# Antibody changes against a Plasmodium longin domain-containing protein

The target was a longin domain-containing protein from Plasmodium: MCDAVLLCRVSDGLTLVETNSETKNMSHKFELKKLCKKLETFPKLSTIASNQFNYHFLIDNGIAYIAVFPLSYPKKLAFLFLNDICKQFNEELMIQYGTHSIDYRSIIETIEKPYSFIKFGMLSAYIY

The starting antibody Fv, with heavy (HC) and light (LC) chains each numbered sequentially: VH: QVQLVQSGAEVKKPGSSVKVSCKASGGFSNNERVSWVRQAPGQGLEWMGWINPFIGITNYAQKFQGRVIITADESSNTAYMELNSLKSEDTAVYYCAKYSPSLYVYYDDDSDDDENIWGQGTMVTVSS VL: DIVLTQTPLSLPVSLGDQASISCRSSQSLLDSDGNTFLHWYLQKPGQSPKLLIYKVSNRASGVPDRFSGSGSGTDFTLKISRVEAEDLGVYFCSQYVYNNRITFGAGTKLELK

In silico complex, binder last:
Amino acid sequence: MCDAVLLCRVSDGLTLVETNSETKNMSHKFELKKLCKKLETFPKLSTIASNQFNYHFLIDNGIAYIAVFPLSYPKKLAFLFLNDICKQFNEELMIQYGTHSIDYRSIIETIEKPYSFIKFGMLSAYIY
Amino acid sequence: QVQLVQSGAEVKKPGSSVKVSCKASGGFSNNERVSWVRQAPGQGLEWMGWINPFIGITNYAQKFQGRVIITADESSNTAYMELNSLKSEDTAVYYCAKYSPSLYVYYDDDSDDDENIWGQGTMVTVSS
Amino acid sequence: DIVLTQTPLSLPVSLGDQASISCRSSQSLLDSDGNTFLHWYLQKPGQSPKLLIYKVSNRASGVPDRFSGSGSGTDFTLKISRVEAEDLGVYFCSQYVYNNRITFGAGTKLELK
């Protein structure tokens, strides 16, 4: 159903999490790289269609939650899925960095290496 | 307030190409599309394709696949349509039209955005 | 590809008449989210098309309330309760197939008898 999930830092497009896809469809990867360079202009929720896929975006607290679905997949369900991913990622941040009054956006902005949350990416594949 | 201004009329020989420009005075947002639609004299509207100028993703009508190239230059707020291998039946007025997201995608909307702006049209005459 | 069939192709009227234009789709236009991106345009002579009704029944900005749209699935109707001279022209229905492709009907010319 979901072909990919990608979490990116809005400020520069750094990949935080990416699900592994068994497909080698390079077209959506190239398109996503272009989109991730421009995340600062995105509204909270949006959908951008390609010829084969819908790219759904949820922007929350400096993180873009991105899901790739077939064009026929209901957009409402895709956004519910992204909301669930966002909730789970915030819970993971809480576990990793603590609970009270922490601005996780500040922490996210200090990350220098891509794929810093590889364990969460594996769990996101089970949520599918 | 937002206007689409197209390049001037052209007279072309069969087998040649034409490139029509379409400048948006207000620029483009990440979810707007520019469609190209033609109208032969006394005929209806025929969709040729669209581009999302923000990221360069295109979709072409099957009839024009391989003959039409739609591009955009975000820095100049201009979209282009190039039609190759012209024939006399390509004689038409060519319109560009800007579509807001509410006209083509579900959007969790607090706004009723119905913006749809058309250029003035560009007459292209193909004469042998 | 989805085909939109408009009837009639020509609709002669007197001013003040009620007018009704039909648009029939070769496939249901109800998407998996419950939306229908079926739109109506008016093209006056020598002008570009102008959006009139969007998503079946919503009037675009500045469109008088004598225009109404209705329908679902495959069958859609545009009604004008009292035709005025500025309403004359060609009406097109249009739709976005799976938010990706655009189709137009052949047009209905609204003209004086």
């Amino acid at each position: 159903m979901c072909d990919a999930v990608l979490l990116c830092r809005v400020s520069d497009g750094l990949t935080l999490v990416e699900t592994n896809s068994e497909t080698k469809n390079m077209s959506h990867k190239f398109e996503l790289k272009k989109l991730c360079k421009k995340l600062e202009t995105f509204p909270k929720l949006s959908t951008i269609a390609s010829n084969q896929f819908n790219y759904h975006f949820l922007i929350d607290n400096g993180i873009a939650y991105i899901a790739v679905f077939p064009l026929s997949y209901p957009k409402k369900l895709a956004f519910l899925f992204l909301n669930d991913i966002c909730k789970q990622f915030n819970e993971e941040l809480m576990i990793q960095y603590g609970t009270h009054s922490i601005d996780y956006r500040s922490i996210i902005e200090t990350i220098e290496k891509p794929y810093s949350f590889i364990k969460f990416g594996m769990l996101s594949a089970y949520i599918y | 307030q937002v206007q689409l201004v197209q390049s001037g009329a052209e007279v072309k020989k069969p087998g040649s190409s034409v490139k029509v420009s379409c400048k948006a005075s207000g620029g483009f947002s990440n979810n707007e599309r520019v469609s190209w639609v033609r109208q032969a004299p006394g005929q209806g509207l025929e969709w040729m394709g669209w581009i999302n100028p923000f990221i360069g993703i295109t979709n072409y009508a099957q009839k024009f696949q391989g003959r039409v190239i739609i591009t955009a230059d975000e820095s100049s707020n201009t979209a282009y349509m190039e039609l190759n291998s012209l024939k006399s039946e390509d004689t038409a007025v060519y319109y560009c039209a800007k579509y807001s997201p509410s006209l083509y995608v579900y959007y969790d909307d607090d706004s009723d955005d119905d913006e749809n702006i058309w250029g003035q049209g560009t007459m292209v005459t193909v004469s042998s | 590809d989805i085909v939109l069939t408009q009837t009639p192709l020509s609709l002669p009227v007197s001013l003040g008449d009620q007018a009704s234009i039909s648009c029939r789709s070769s496939q249901s236009l109800l998407d998996s989210d419950g939306n229908t991106f079926l739109h109506w345009y008016l093209q006056k002579p020598g002008q570009s098309p102008k959006l009139l009704i969007y998503k079946v029944s919503n009037r675009a900005s500045g469109v008088p309330d004598r225009f109404s749209g209705s329908g679902s699935g495959t069958d859609f109707t545009l009604k004008i309760s009292r035709v005025e001279a500025e309403d004359l022209g060609v009406y097109f229905c249009s739709q976005y197939v799976y938010n990706n492709r655009i189709t137009f009907g052949a047009g209905t010319k609204l003209e004086l008898k």

All structures and binding effects described here were computed, and none was measured.

## Contacts across both chains

The first mutant was HC N30G + HC D108F + LC N100K. HC D108 rested against target L45, while HC N30 grazed target T41, F42, P43 and I48, and LC N100 grazed target S50, N51 and L71. It came out behind the starting design in the prediction. No reliable binding pose emerged, so the cause stayed open.

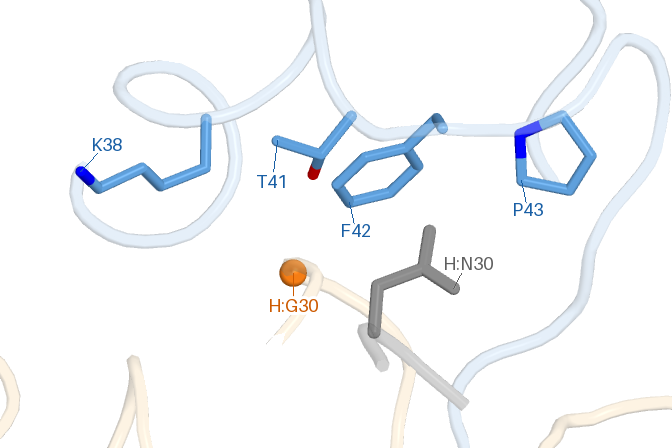
HC N30G is shown near target K38, T41, F42 and P43, with the old side chain gray, the new one orange and target residues blue. Here and below, any dashes link polar atoms that lie close in one sampled model; the text goes by what most predictions agree on, which may be fewer bonds.

HC I55F + HC Y106L + LC D33E came next. HC I55 touched target L35 and hydrogen-bonded through its backbone to target K34, and HC Y106 lay against target K76. LC D33 touched target P74, formed a salt bridge with K75 and hydrogen-bonded to the backbone of K75 and K76. The mutant was far inferior by the score and could not be placed with confidence. Even changes that preserve charge or hydrophobicity alter shape, which may have mattered here.

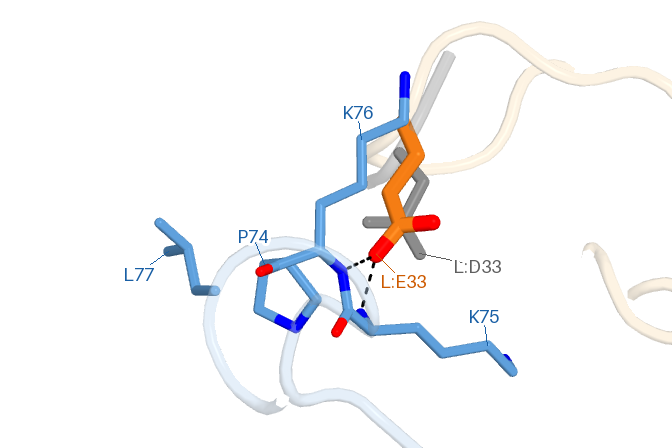
LC D33E is shown beside target P74, K75 and K76.

In HC N31S + HC W50Y + LC S32W, the original HC residues only brushed the target strand from S46 to A49, while LC S32 hydrogen-bonded to the backbone of target S72. The set was expected to hurt binding greatly, and its pose was uncertain. Tryptophan may have crowded the serine's site, though it was not tested alone.

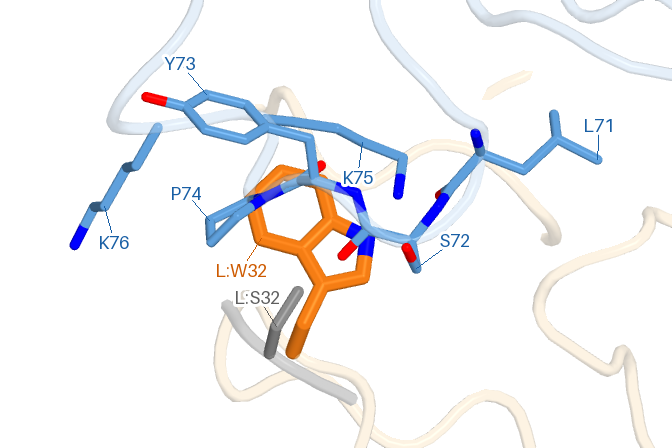
LC S32W is laid onto the earlier design's pose, near target S72, Y73 and P74.

HC N30K + HC I55V + HC I57Y altered the lightly engaged asparagine and two isoleucines, HC I55 on target L35 and HC I57 on target E31 and S50. The prediction put it far behind, without a dependable pose to show which change was responsible.

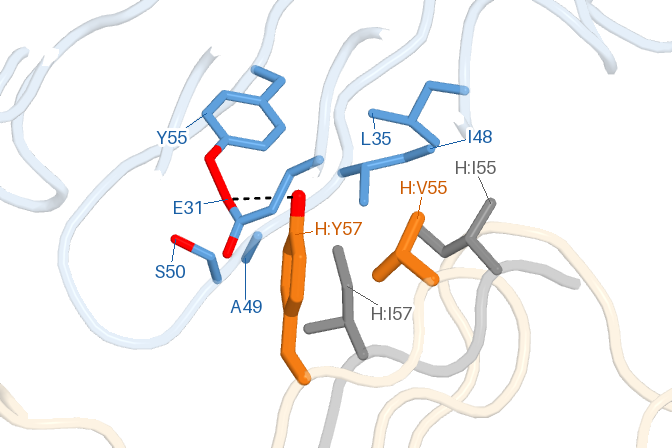
HC I57Y and HC I55V are shown among target E31, L35, I48 and S50.

LC D33Y alone replaced the aspartate that held target P74, K75 and K76. It was inferior by the score, leaving the starting design as the running best. No trustworthy pose was found. A short carboxylate can accept backbone hydrogen bonds at the start of a helix and complement nearby lysines, a role that tyrosine probably could not fill.

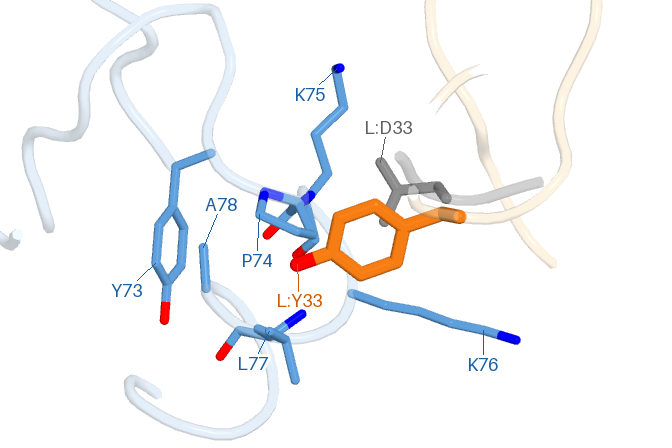
LC D33Y is laid onto the earlier design's pose, beside target P74, K75 and K76.

## CDR-H2 and the CDR3 loops

HC I55V + HC S102G + LC Y98G shortened the residue on target L35 and removed two side chains with no stable target contact. This mutant came out ahead in the prediction and became the running best. HC V55 still touched target L35, although the backbone hydrogen bond to target K34 was gone. The contacts did not explain the gain, and no single change could be credited.

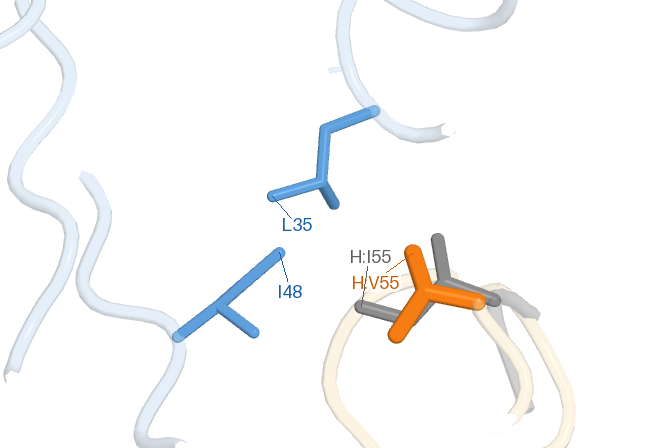
HC I55V is shown with target L35 and I48.

HC F54W + HC V105N + LC N100K was built on that design. HC F54 lay against target K38 and F42, with a backbone hydrogen bond to K38. HC V105 touched target T47 and K75, and LC N100 now hydrogen-bonded to the backbone of target S50. These changes were expected to hurt, and the pose was unresolved. A larger ring, a lost nonpolar contact or an added positive charge could each have contributed.

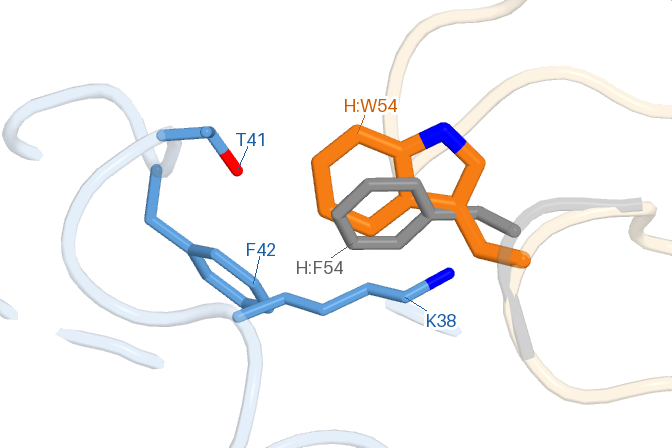
HC F54W is shown near target K38, T41 and F42.

HC D108G removed an aspartate that by then had no lasting target contact. The mutant was superior by the score and was carried forward. Glycine made no stable contact either, but HC Y106 gained packing against target L45 and F79, and HC N30 gained a hydrogen bond to target S46. HC N31 lost its bond to the backbone of target T47. The benefit was probably indirect, with a more flexible loop letting its other residues settle.

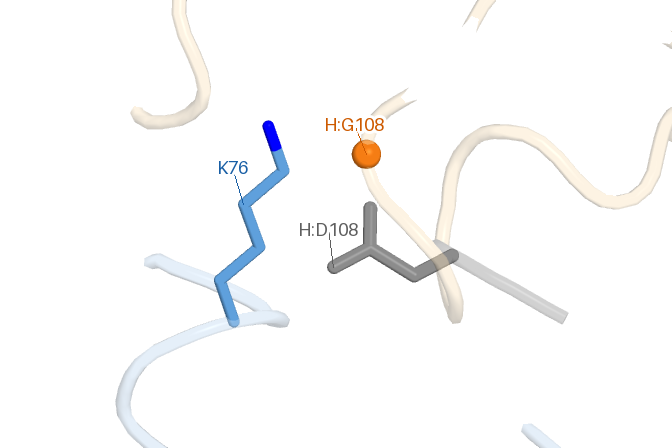
HC D108G is shown near target K76, with the old binder laid onto the new pose.

HC F54R + HC Y104L + HC Y106G replaced three aromatic residues. HC F54 touched target K38, T41 and F42, whereas HC Y104 had no stable partner. HC Y106 touched target L45, S46 and F79 and hydrogen-bonded to the T47 backbone. The mutant fell far behind in the prediction and had no reliable pose. Plausibly, it suffered from losing two packing rings and putting arginine beside target K38.

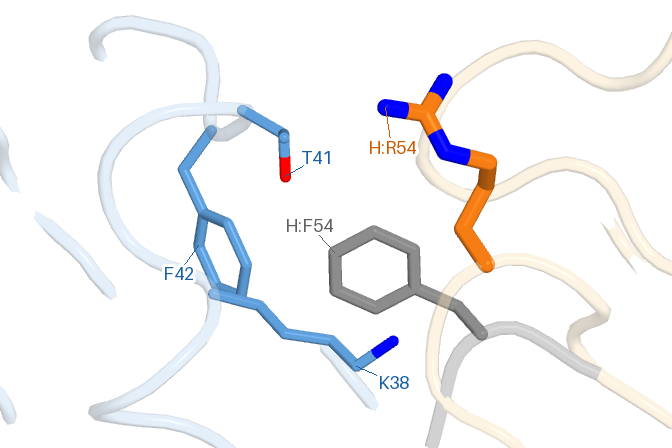
HC F54R is shown with target K38, T41 and F42.

## CDR-H1 and the surrounding loops

HC R33L replaced an arginine that only skimmed target A49. It came out about level and was not kept. Leucine found no stable partner, and contacts elsewhere were traded: HC N30 and HC N31 gained hydrogen bonds to the target backbone and HC W50 packed against target A49, while HC N30 lost target S46 and I48 and HC Y106 lost target L45. These shifts may have cancelled out.

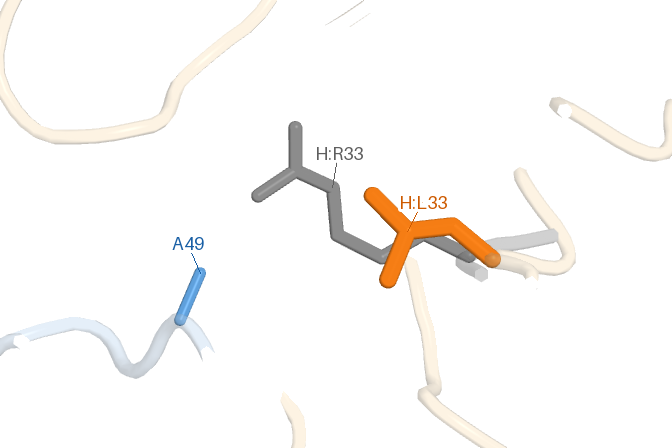
HC R33L is shown beside target A49.

In HC S29K + HC V55I + LC S32G, the old HC S29 had no stable contact, HC V55 touched target L35 and I48, and LC S32 touched target P74 and bonded to the S72 backbone. The combination was expected to help and became the running best. The restored HC I55 regained its backbone bond to target K34 and packed against K34 and L35, while HC F54 added target L35 and I48. HC K29 had no steady partner, and LC G32 only grazed the target. Closer CDR-H2 packing was a plausible reason, though no change was isolated.

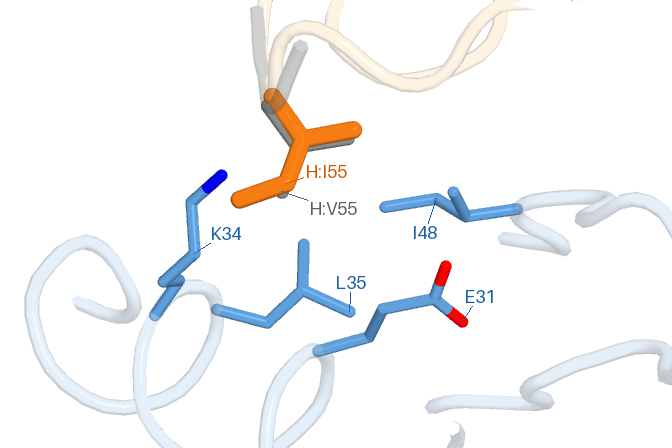
HC V55I is shown among target E31, K34, L35 and I48.

HC N30G + HC G56P + LC N100K followed. HC N30 bonded to target S46 and touched I48, HC G56 had no stable contact, and LC N100 bonded to the target S50 backbone and touched L71. By the score it was far inferior, with no convincing pose. Lost hydrogen bonds or proline's restricted backbone might have been responsible.

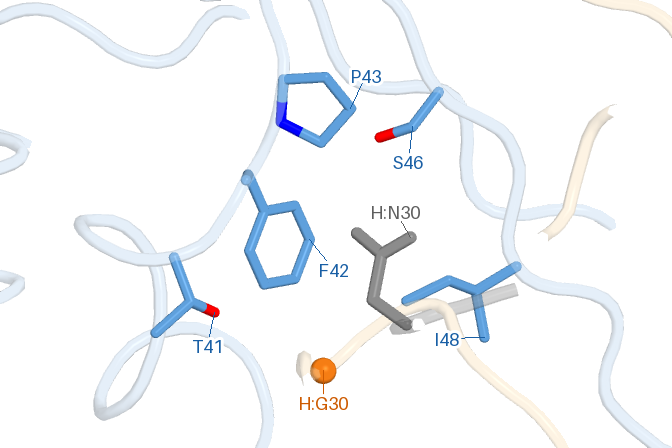
HC N30G is shown near target F42, S46 and I48.

HC N30Y changed only that asparagine on target S46 and I48. The prediction placed it far behind. Tyrosine packed against target F42, P43, S46 and I48, but the S46 hydrogen bond vanished. HC F54 also lost target I48, and HC N59 lost its hydrogen bond to target N51. The bulky ring seemingly made its own contacts at the expense of more useful ones.

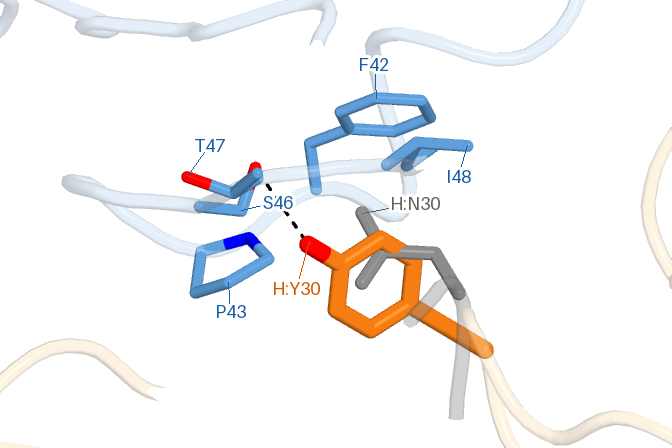
HC N30Y is shown among target F42, P43, S46 and I48.

## Aromatic residues of CDR-H2 and CDR-H3

HC F54I + HC Y107W + HC G108E replaced a ring nestled among target L35, K38, F42 and I48, a tyrosine without stable contacts, and a glycine grazing target K76. It was expected to hurt severely, and the model could not place it reliably. Isoleucine may have failed to span the phenylalanine's patch, but the other changes could also have contributed.

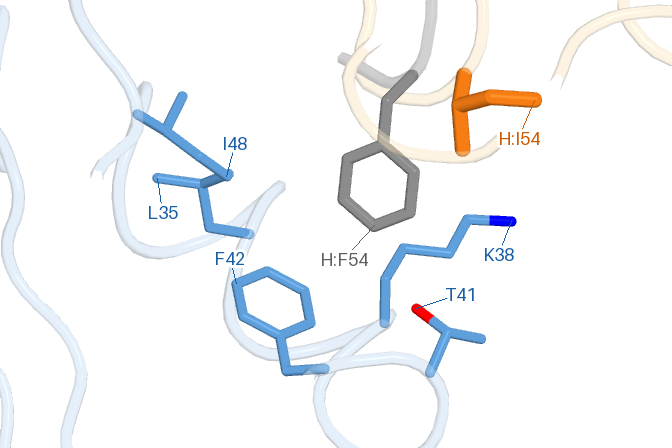
HC F54I is shown with target L35, K38, F42 and I48.

In HC R33F + HC W50N + HC Y106Q, the old HC R33 brushed target A49, HC W50 brushed target A49 to N51, and HC Y106 rested on target L45. The mutant was far inferior by the score. The pose shifted, HC F33 still only brushed target A49, and neither new amide held a contact. LC D33 gained packing on target K76, but HC N30 and HC F54 lost target I48, and HC N59 lost its bond to target N51. The two lost aromatics may have helped orient the antibody.

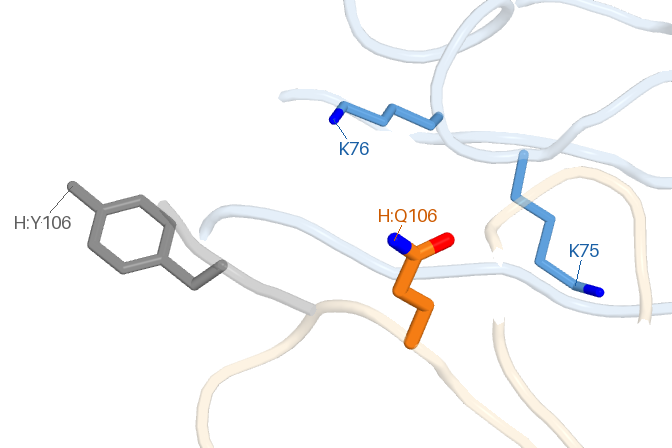
HC Y106Q is shown near target K75 and K76, with the old binder laid onto the new pose.

## The whole interface

The best design carried HC S29K + HC S102G + HC D108G + LC S32G + LC Y98G. It came out far ahead of the start in the prediction, with a moderately confident interface.

Its sequence was: VH: QVQLVQSGAEVKKPGSSVKVSCKASGGFKNNERVSWVRQAPGQGLEWMGWINPFIGITNYAQKFQGRVIITADESSNTAYMELNSLKSEDTAVYYCAKYSPGLYVYYGDDSDDDENIWGQGTMVTVSS VL: DIVLTQTPLSLPVSLGDQASISCRSSQSLLDGDGNTFLHWYLQKPGQSPKLLIYKVSNRASGVPDRFSGSGSGTDFTLKISRVEAEDLGVYFCSQYVGNNRITFGAGTKLELK

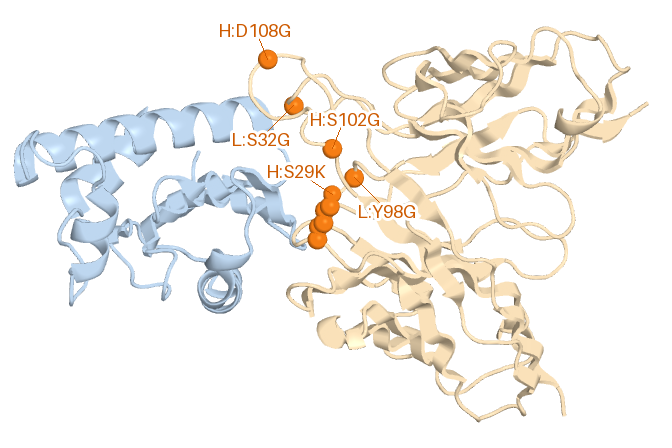
The final complex is shown with the target pale blue, the binder pale orange and side chains that differ from the start as orange spheres.

The predictions favored a nonpolar CDR-H2 center: phenylalanine at HC 54 against target L35, K38, F42 and I48, isoleucine or valine at HC 55, and isoleucine at HC 57. HC V105 and HC Y106 added packing on target K75 and L45. Around these, they favored short polar side chains: HC N30 at target S46, HC N59 at target N51, LC N100 at target S50, and LC D33 at the backbone of target K75 and K76. The HC T58 backbone bond to target N51 and the HC E74 salt bridge to target K38 persisted, although these positions, like HC 59, were never varied.

Glycine was favored over aspartate at HC 108, where the side chain had no stable contact. The clearest things to avoid were tyrosine at HC 30 or LC 33. Replacing HC F54, HC Y106 or LC N100 was also consistently disfavored, though only ever tested alongside other changes.